Interviewer: The target is an anti-sigma regulatory factor, a Ser/Thr protein kinase from Actinomycetes: MDTDGAAADEHDGDDRAGPVADLHCPAVPAEPERLAGLRRALTEWAERIGMAVEQVEVVALAGYEALANVAAHAYPDGGGVLDMHAVYRPDTAQVEVTVSDHGSWRRPPAERADMGGRGLVLIRSLAEQAEVTAGTSGTTVRMAWTVVPQAEAVRPSPP

The starting binder is a nanobody: QVQLQESGGGLVQAGGSLRLSCAASGRTSGIILTGWYRQAPGKEREFVATISRFGTTYYADSVKGRFTISRDNAKNTVYLQMNSLKPEDTAVYYCAADDPSKYDYDDDGDIPFYYWGQGTQVTVSS

Here is the predicted structure of the unmutated complex.
């Protein structure tokens, strides 16, 4: 909340913070050069909802790894698109990020974990909840966190 | 730069227990994930367990319920408590840690653990 200190009475200004809209990145070409922009969008979105800096880094890293797995593995013959969607539910302080493809992975995501499949290990290690659903119509990685708010600076104690 | 030092390996009978330690030294403030991988002779290296700096843990199915990963932030040390050990747990166990500042986000899907220890042998006899 970036309300100034003069707004002590129940928030009567026009610049009050509204709900943070979902982040929708539909039908993005599943190409490595697109991933940095998606990571930045996710990072900026998580910052807008007020996550602690360290948690923003975690969410961005997990999201990036899911995107990278799609670009590397979902479309062995090239082409294809991915979808990324992020939603914040203020009532429960939950963030959910999904990354979906419509491809056919050369090696299933579970098998890559056995060969040091760092991407799925990273995702499952970073997210409080992580689910991978793979089928004939593609793969969806769903990740969730409880938001840790950015802490305010500690005021010095009076003498 | 980070160094990882494993300890606690050895020979143990099936059904027994061991605790592995991984002490991290150097510039450890960038580490978000620390974990254990293992490699048996003639097999590929496989994931065992990880712990994040926020305390989130994740385990391979083959060790879940038998192994517990934990960390002592004051000592920069991660532990792997291995109970109910089986001969198939015989392997060299490697500590690994990430460094998100070293990730190349333009890499094609491979964000490896950046730091690795030299490994410690665990042998489970029947």

How does it sit?

Designer: Mostly against the target's helices. Ile32 and Leu33 of CDR1 meet target Glu57, Leu122, Ser125 and Leu126. In CDR2, Thr50 hydrogen-bonds to target Ser125, Phe54 rests on Glu54, and Tyr58 lies against Arg124 and Ser125. Framework Phe47 covers target Val121, while CDR3 reaches Arg39, Leu61, Tyr64, Glu65, Arg112 and Arg118. Numbering runs sequentially along each chain, without an antibody scheme. All structures here are predictions, and the outcomes are computed from them, not measured.

Interviewer: What does G109D do in CDR3?

Designer: Predicted affinity rises, and this design becomes the incumbent, on which further mutations are made. Gly109 only grazes target Glu65 and Ala68, and Asp109 has no stable contact. The pose shifts, though: binder Pro100 meets target Leu61, and binder Tyr105 trades Arg39 for Ala68 and a hydrogen bond to Glu65. The benefit may be indirect, from replacing a flexible glycine in the loop.

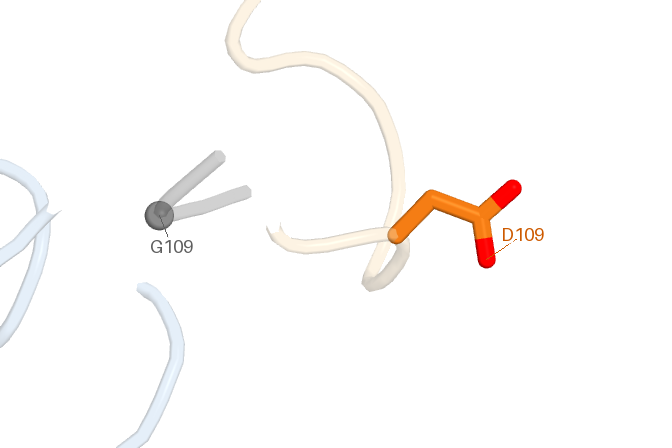
G109D, with the old binder laid onto the new pose, the old residue gray and the new orange; target residues, blue elsewhere, are too distant to appear. Throughout, dashed lines are the polar contacts of just the one model drawn; some don't hold up in repeat predictions, and the text doesn't count them.

Interviewer: And L33V, in CDR1?

Designer: It raises predicted affinity and is carried forward. Leu33 touches target Leu122 and Ser125; valine keeps both and adds Leu126. Binder Phe54 also gains target Val148, and binder Phe113 gains Arg118. A shorter hydrophobic side chain perhaps lets the nanobody settle more snugly against this helix.

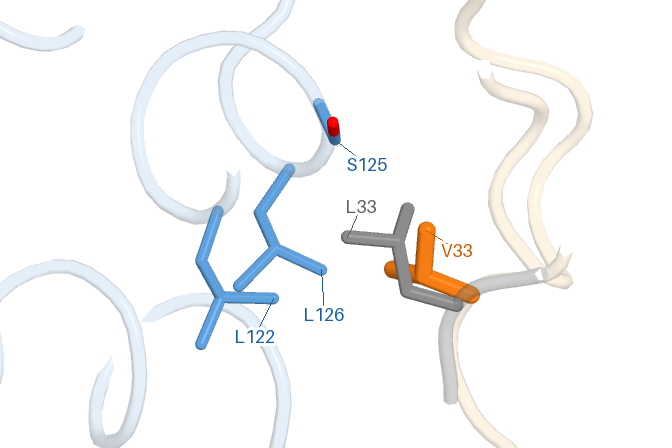
L33V beside target Leu122, Ser125 and Leu126.

Interviewer: What about D106N, in CDR3?

Designer: Predicted affinity is about the same, so the incumbent stays. Asp106 has no consistent partner, and asparagine merely brushes target Pro32. The charge seems to matter little at this fringe of the interface.

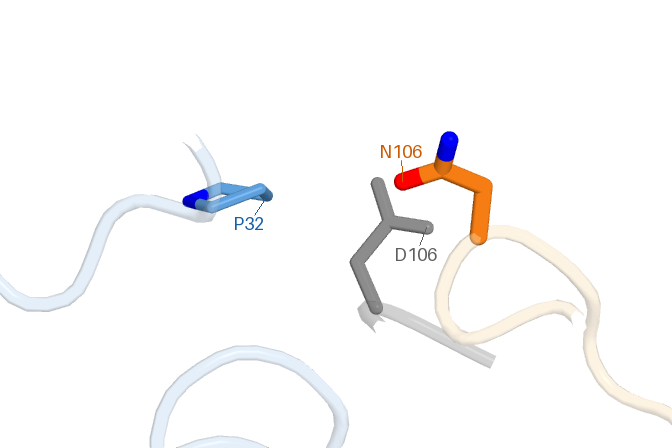
D106N near target Pro32, with the old binder laid onto the new pose.

Interviewer: How does I111L fare in the same loop?

Designer: It leaves predicted affinity level and is not kept. Either isomer only skims target Arg118, which may explain the indifference. The pose shifts and binder Phe54 loses target Val148, at no evident net cost.

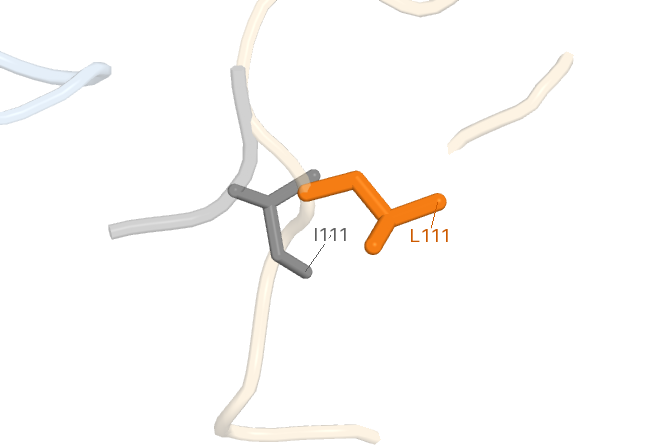
I111L, with no target residue near enough to draw.

Interviewer: What happens with Y58E, in CDR2?

Designer: Predicted affinity falls sharply, and Tyr58 stays. In the incumbent, its ring lies against target Val121 and Arg124. Glutamate might look like a partner for that arginine, but the design cannot be placed reliably, so its contacts are unknown. My inference is that the site needs the ring's broad packing surface.

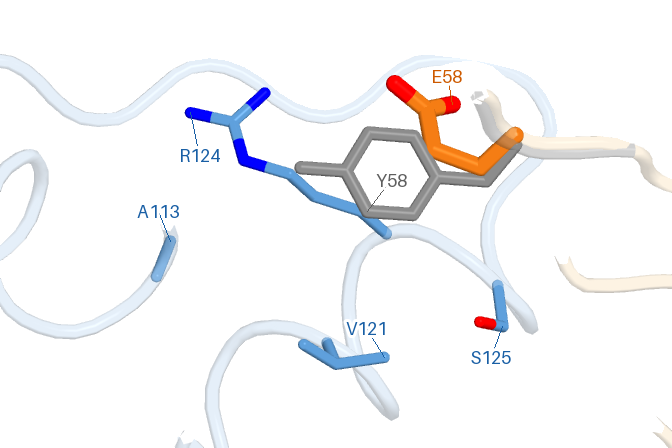
Y58E laid onto the earlier pose, near target Ala113, Val121, Arg124 and Ser125.

Interviewer: And Y103V, in CDR3?

Designer: There is no real change in predicted affinity, and the incumbent stands. Tyrosine and valine both rest against target Arg118. In this pose, a small nonpolar side chain apparently serves about as well as the ring.

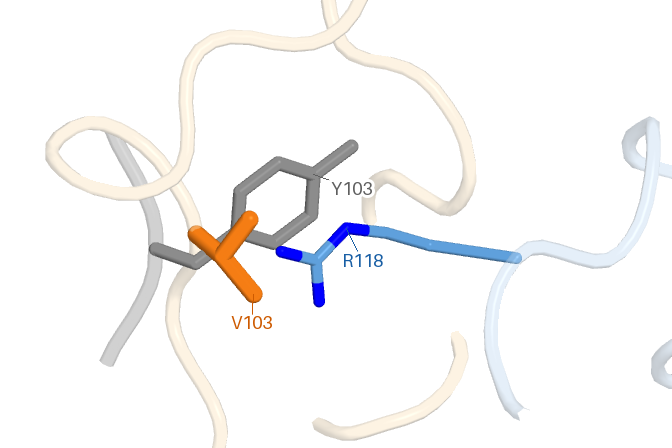
Y103V beside target Arg118, with the old binder laid onto the new pose.

Interviewer: What does Y58D give?

Designer: A large fall in predicted affinity, so it is discarded. No trustworthy pose emerges to show what replaces tyrosine's contacts with target Val121 and Arg124. Aspartate, like glutamate, offers charge with little nonpolar surface, probably a poor match for valine and the hydrocarbon stem of arginine.

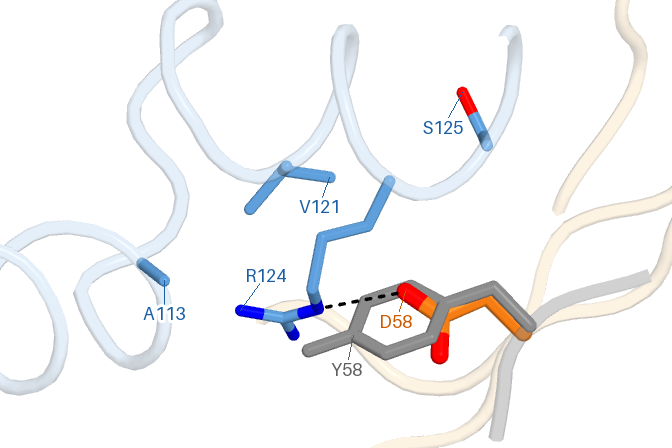
Y58D with target Ala113, Val121, Arg124 and Ser125.

Interviewer: How about T50S, also in CDR2?

Designer: Predicted affinity falls, so threonine remains. Both residues hydrogen-bond to target Ser125, and the contacts don't explain the loss. Threonine's extra methyl may fill space or steady the hydroxyl.

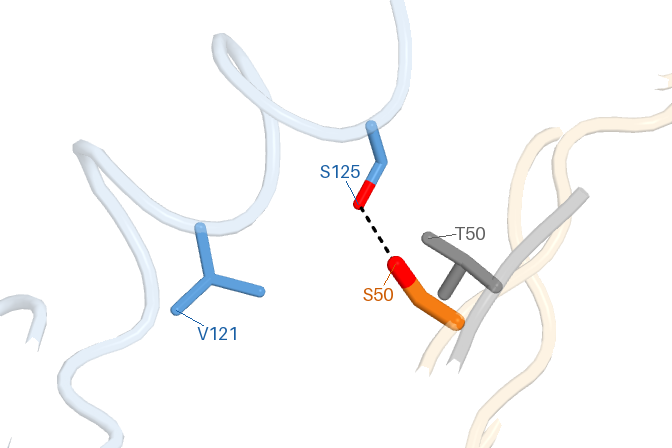
T50S beside target Val121 and Ser125.

Interviewer: What comes of P100W, in CDR3?

Designer: The design drops in predicted affinity and is set aside. Pro100 touches target Leu61; tryptophan keeps that and adds Glu57, while binder Tyr103 gains a hydrogen bond to target Glu65. Those gains cannot account for a decline. Possibly proline's rigidity helps shape the loop, or the bulky indole fits awkwardly.

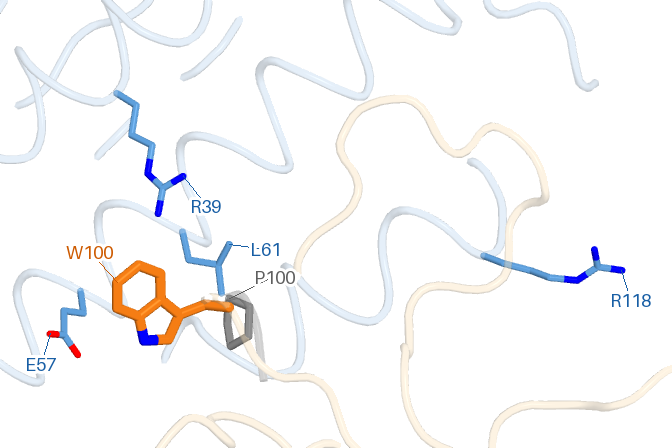
P100W among target Arg39, Glu57, Leu61 and Arg118.

Interviewer: And Y58H?

Designer: It lowers predicted affinity, though less than the acidic replacements, and the incumbent holds. Histidine keeps tyrosine's contact with target Arg124 but loses Val121. Together, these variants suggest that a smaller ring does part of the job, while tyrosine spans both residues.

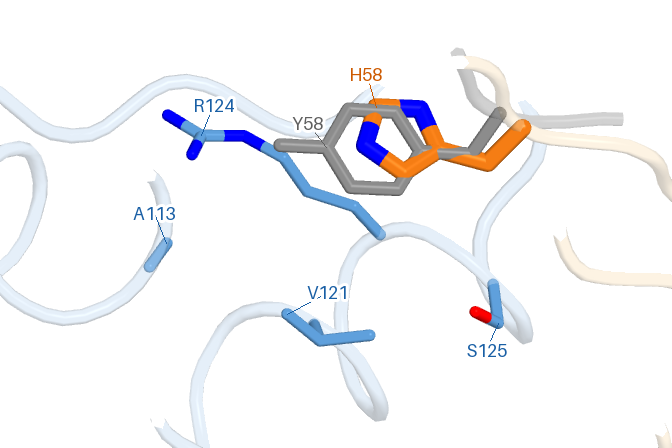
Y58H with target Ala113, Val121, Arg124 and Ser125.

Interviewer: What does S52K do in CDR2?

Designer: Predicted affinity falls steeply, and serine is retained. Ser52 lightly touches target Ser125 and Leu126, whereas the lysine design has no dependable placement. There may be too little room against the helix for a long, charged side chain.

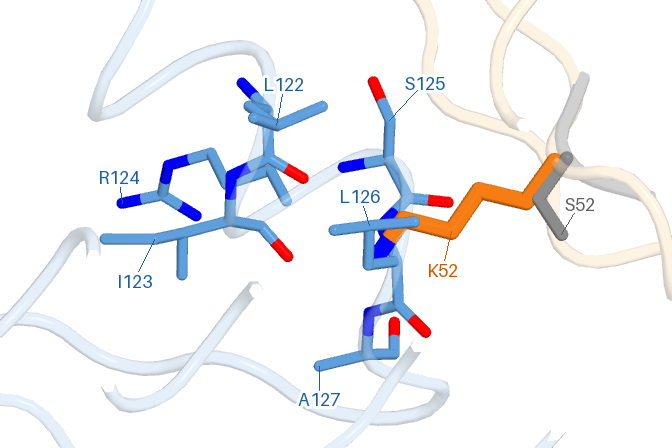
S52K laid onto the earlier pose, beside target residues Leu122 through Ala127.

Interviewer: And F54R, in that same loop?

Designer: Predicted affinity ends up far below the incumbent's, so Phe54 stays. Its ring contacts target Glu54, Gln55 and Val148. Arginine keeps only Glu54, without forming a salt bridge, and the pose shifts. This patch seems to reward aromatic packing more than an opposite charge.

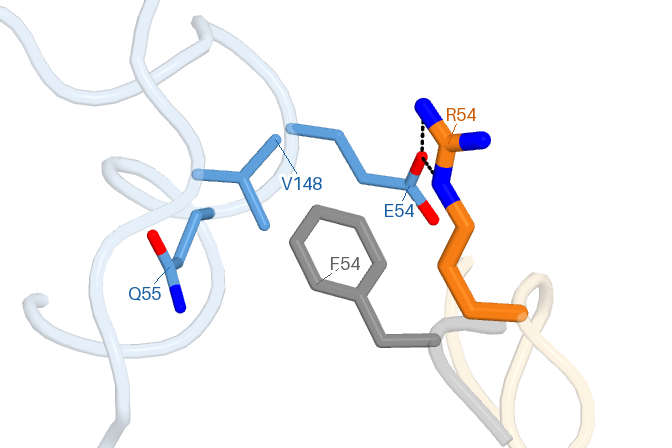
F54R with target Glu54, Gln55 and Val148.

Interviewer: How does D98E fare, in CDR3?

Designer: Predicted affinity holds steady, and the mutation is not adopted. Asp98 forms a salt bridge with target Arg118; glutamate gives it up and just grazes Leu122. Elsewhere, binder Ile32 gains target Leu126, binder Pro112 gains Arg118, and binder Tyr103 hydrogen-bonds to Glu65. Either these compensate, or the bridge is worth little.

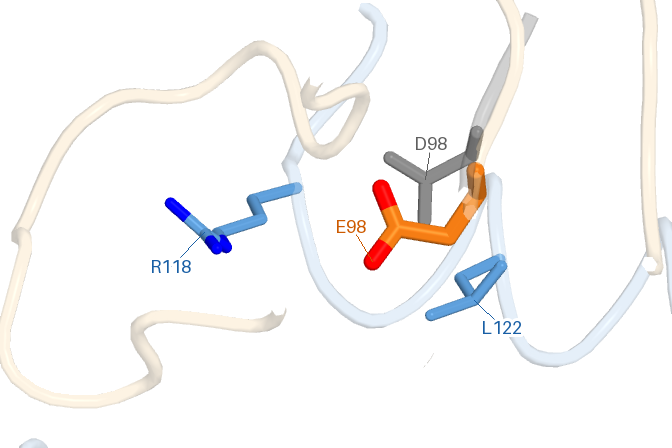
D98E near target Arg118 and Leu122.

Interviewer: What about D98L?

Designer: Predicted affinity rises, making this the new incumbent. The salt bridge to target Arg118 goes, and leucine nestles against Leu61 and Leu122. These hydrophobic neighbours plausibly suit it better than either acid. As the pose shifts, binder Ile32 gains target Val58, Thr50 adds packing against Ser125, and Pro100 moves from Leu61 to Glu57. Binder Val33 and Phe113 lose target Ser125 and Arg118, respectively.

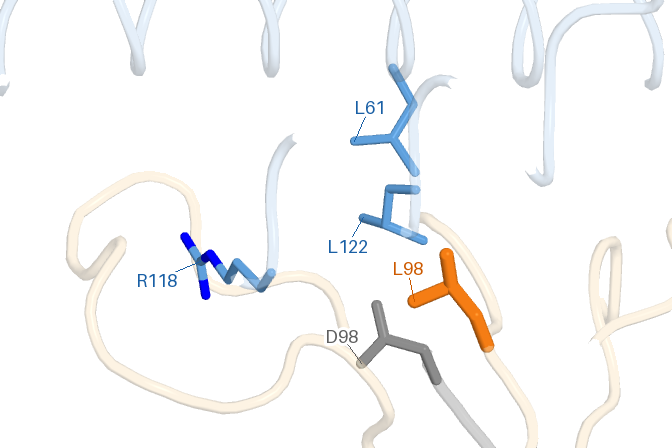
D98L among target Leu61, Arg118 and Leu122.

Interviewer: What follows from D107Y, further along CDR3?

Designer: Much the same predicted affinity, so Asp107 remains. It has a backbone hydrogen bond with target Arg118, which gives way to a glancing contact with tyrosine. That bond appears dispensable, and the ring finds no substantial packing.

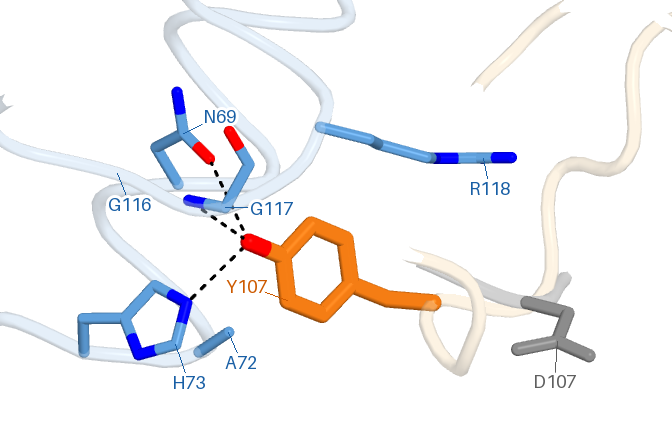
D107Y near target Asn69, Ala72, His73 and Arg118.

Interviewer: And Y105D?

Designer: Predicted affinity falls, and the incumbent is kept. Binder Tyr105 lies against target Arg39, Leu61 and Tyr64, with a backbone hydrogen bond to Tyr64. Aspartate holds no lasting contact, which suggests that the ring anchors this stretch of CDR3.

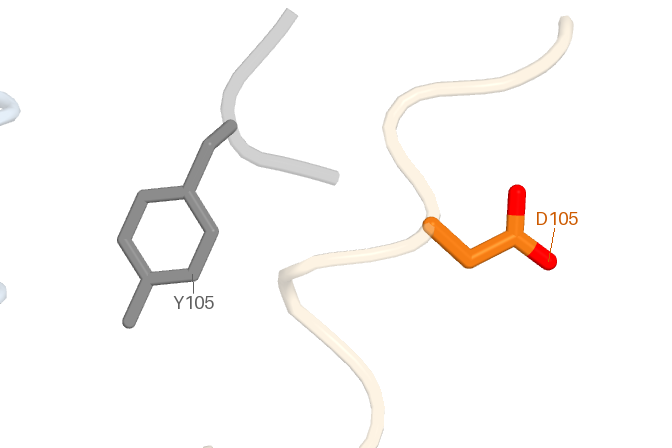
Y105D, with the old binder laid onto the new pose and no target residue near enough to draw.

Interviewer: Which design is best overall?

Designer: L33V/D98L/G109D, with a confidently modelled interface and predicted affinity far above the start. Its sequence is: QVQLQESGGGLVQAGGSLRLSCAASGRTSGIIVTGWYRQAPGKEREFVATISRFGTTYYADSVKGRFTISRDNAKNTVYLQMNSLKPEDTAVYYCAALDPSKYDYDDDDDIPFYYWGQGTQVTVSS

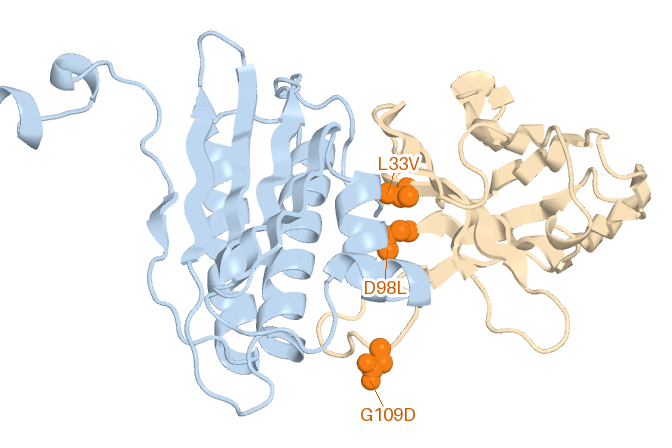
The final complex, with the target pale blue, the binder pale orange and the L33V/D98L/G109D side chains as orange spheres.

Interviewer: So what does this target want from a binder?

Designer: The predictions favor hydrophobic cover for its helices: a compact valine at binder position 33 against target Leu126, and leucine at 98 against Leu61 and Leu122. They also favor aromatic rings at three binder positions, with Phe54 on target Glu54, Gln55, Val58 and Val148, Tyr58 on Val121 and Arg124, and Tyr105 on Arg39, Leu61 and Tyr64.

Around these, the preferred binder has threonine at 50 to hydrogen-bond with target Ser125, a small serine at 52, and Pro100 and Asp109, which may work through loop shape. Positions 103, 106, 107 and 111 each tolerate the one replacement tried, although binder Tyr103 is more engaged in the final pose, where it hydrogen-bonds to target Glu65 and Arg118.

The predictions argue against trading the rings at 54, 58 or 105 for charged side chains, even beside an opposite charge on the target, and against lysine at 52 or tryptophan at 100.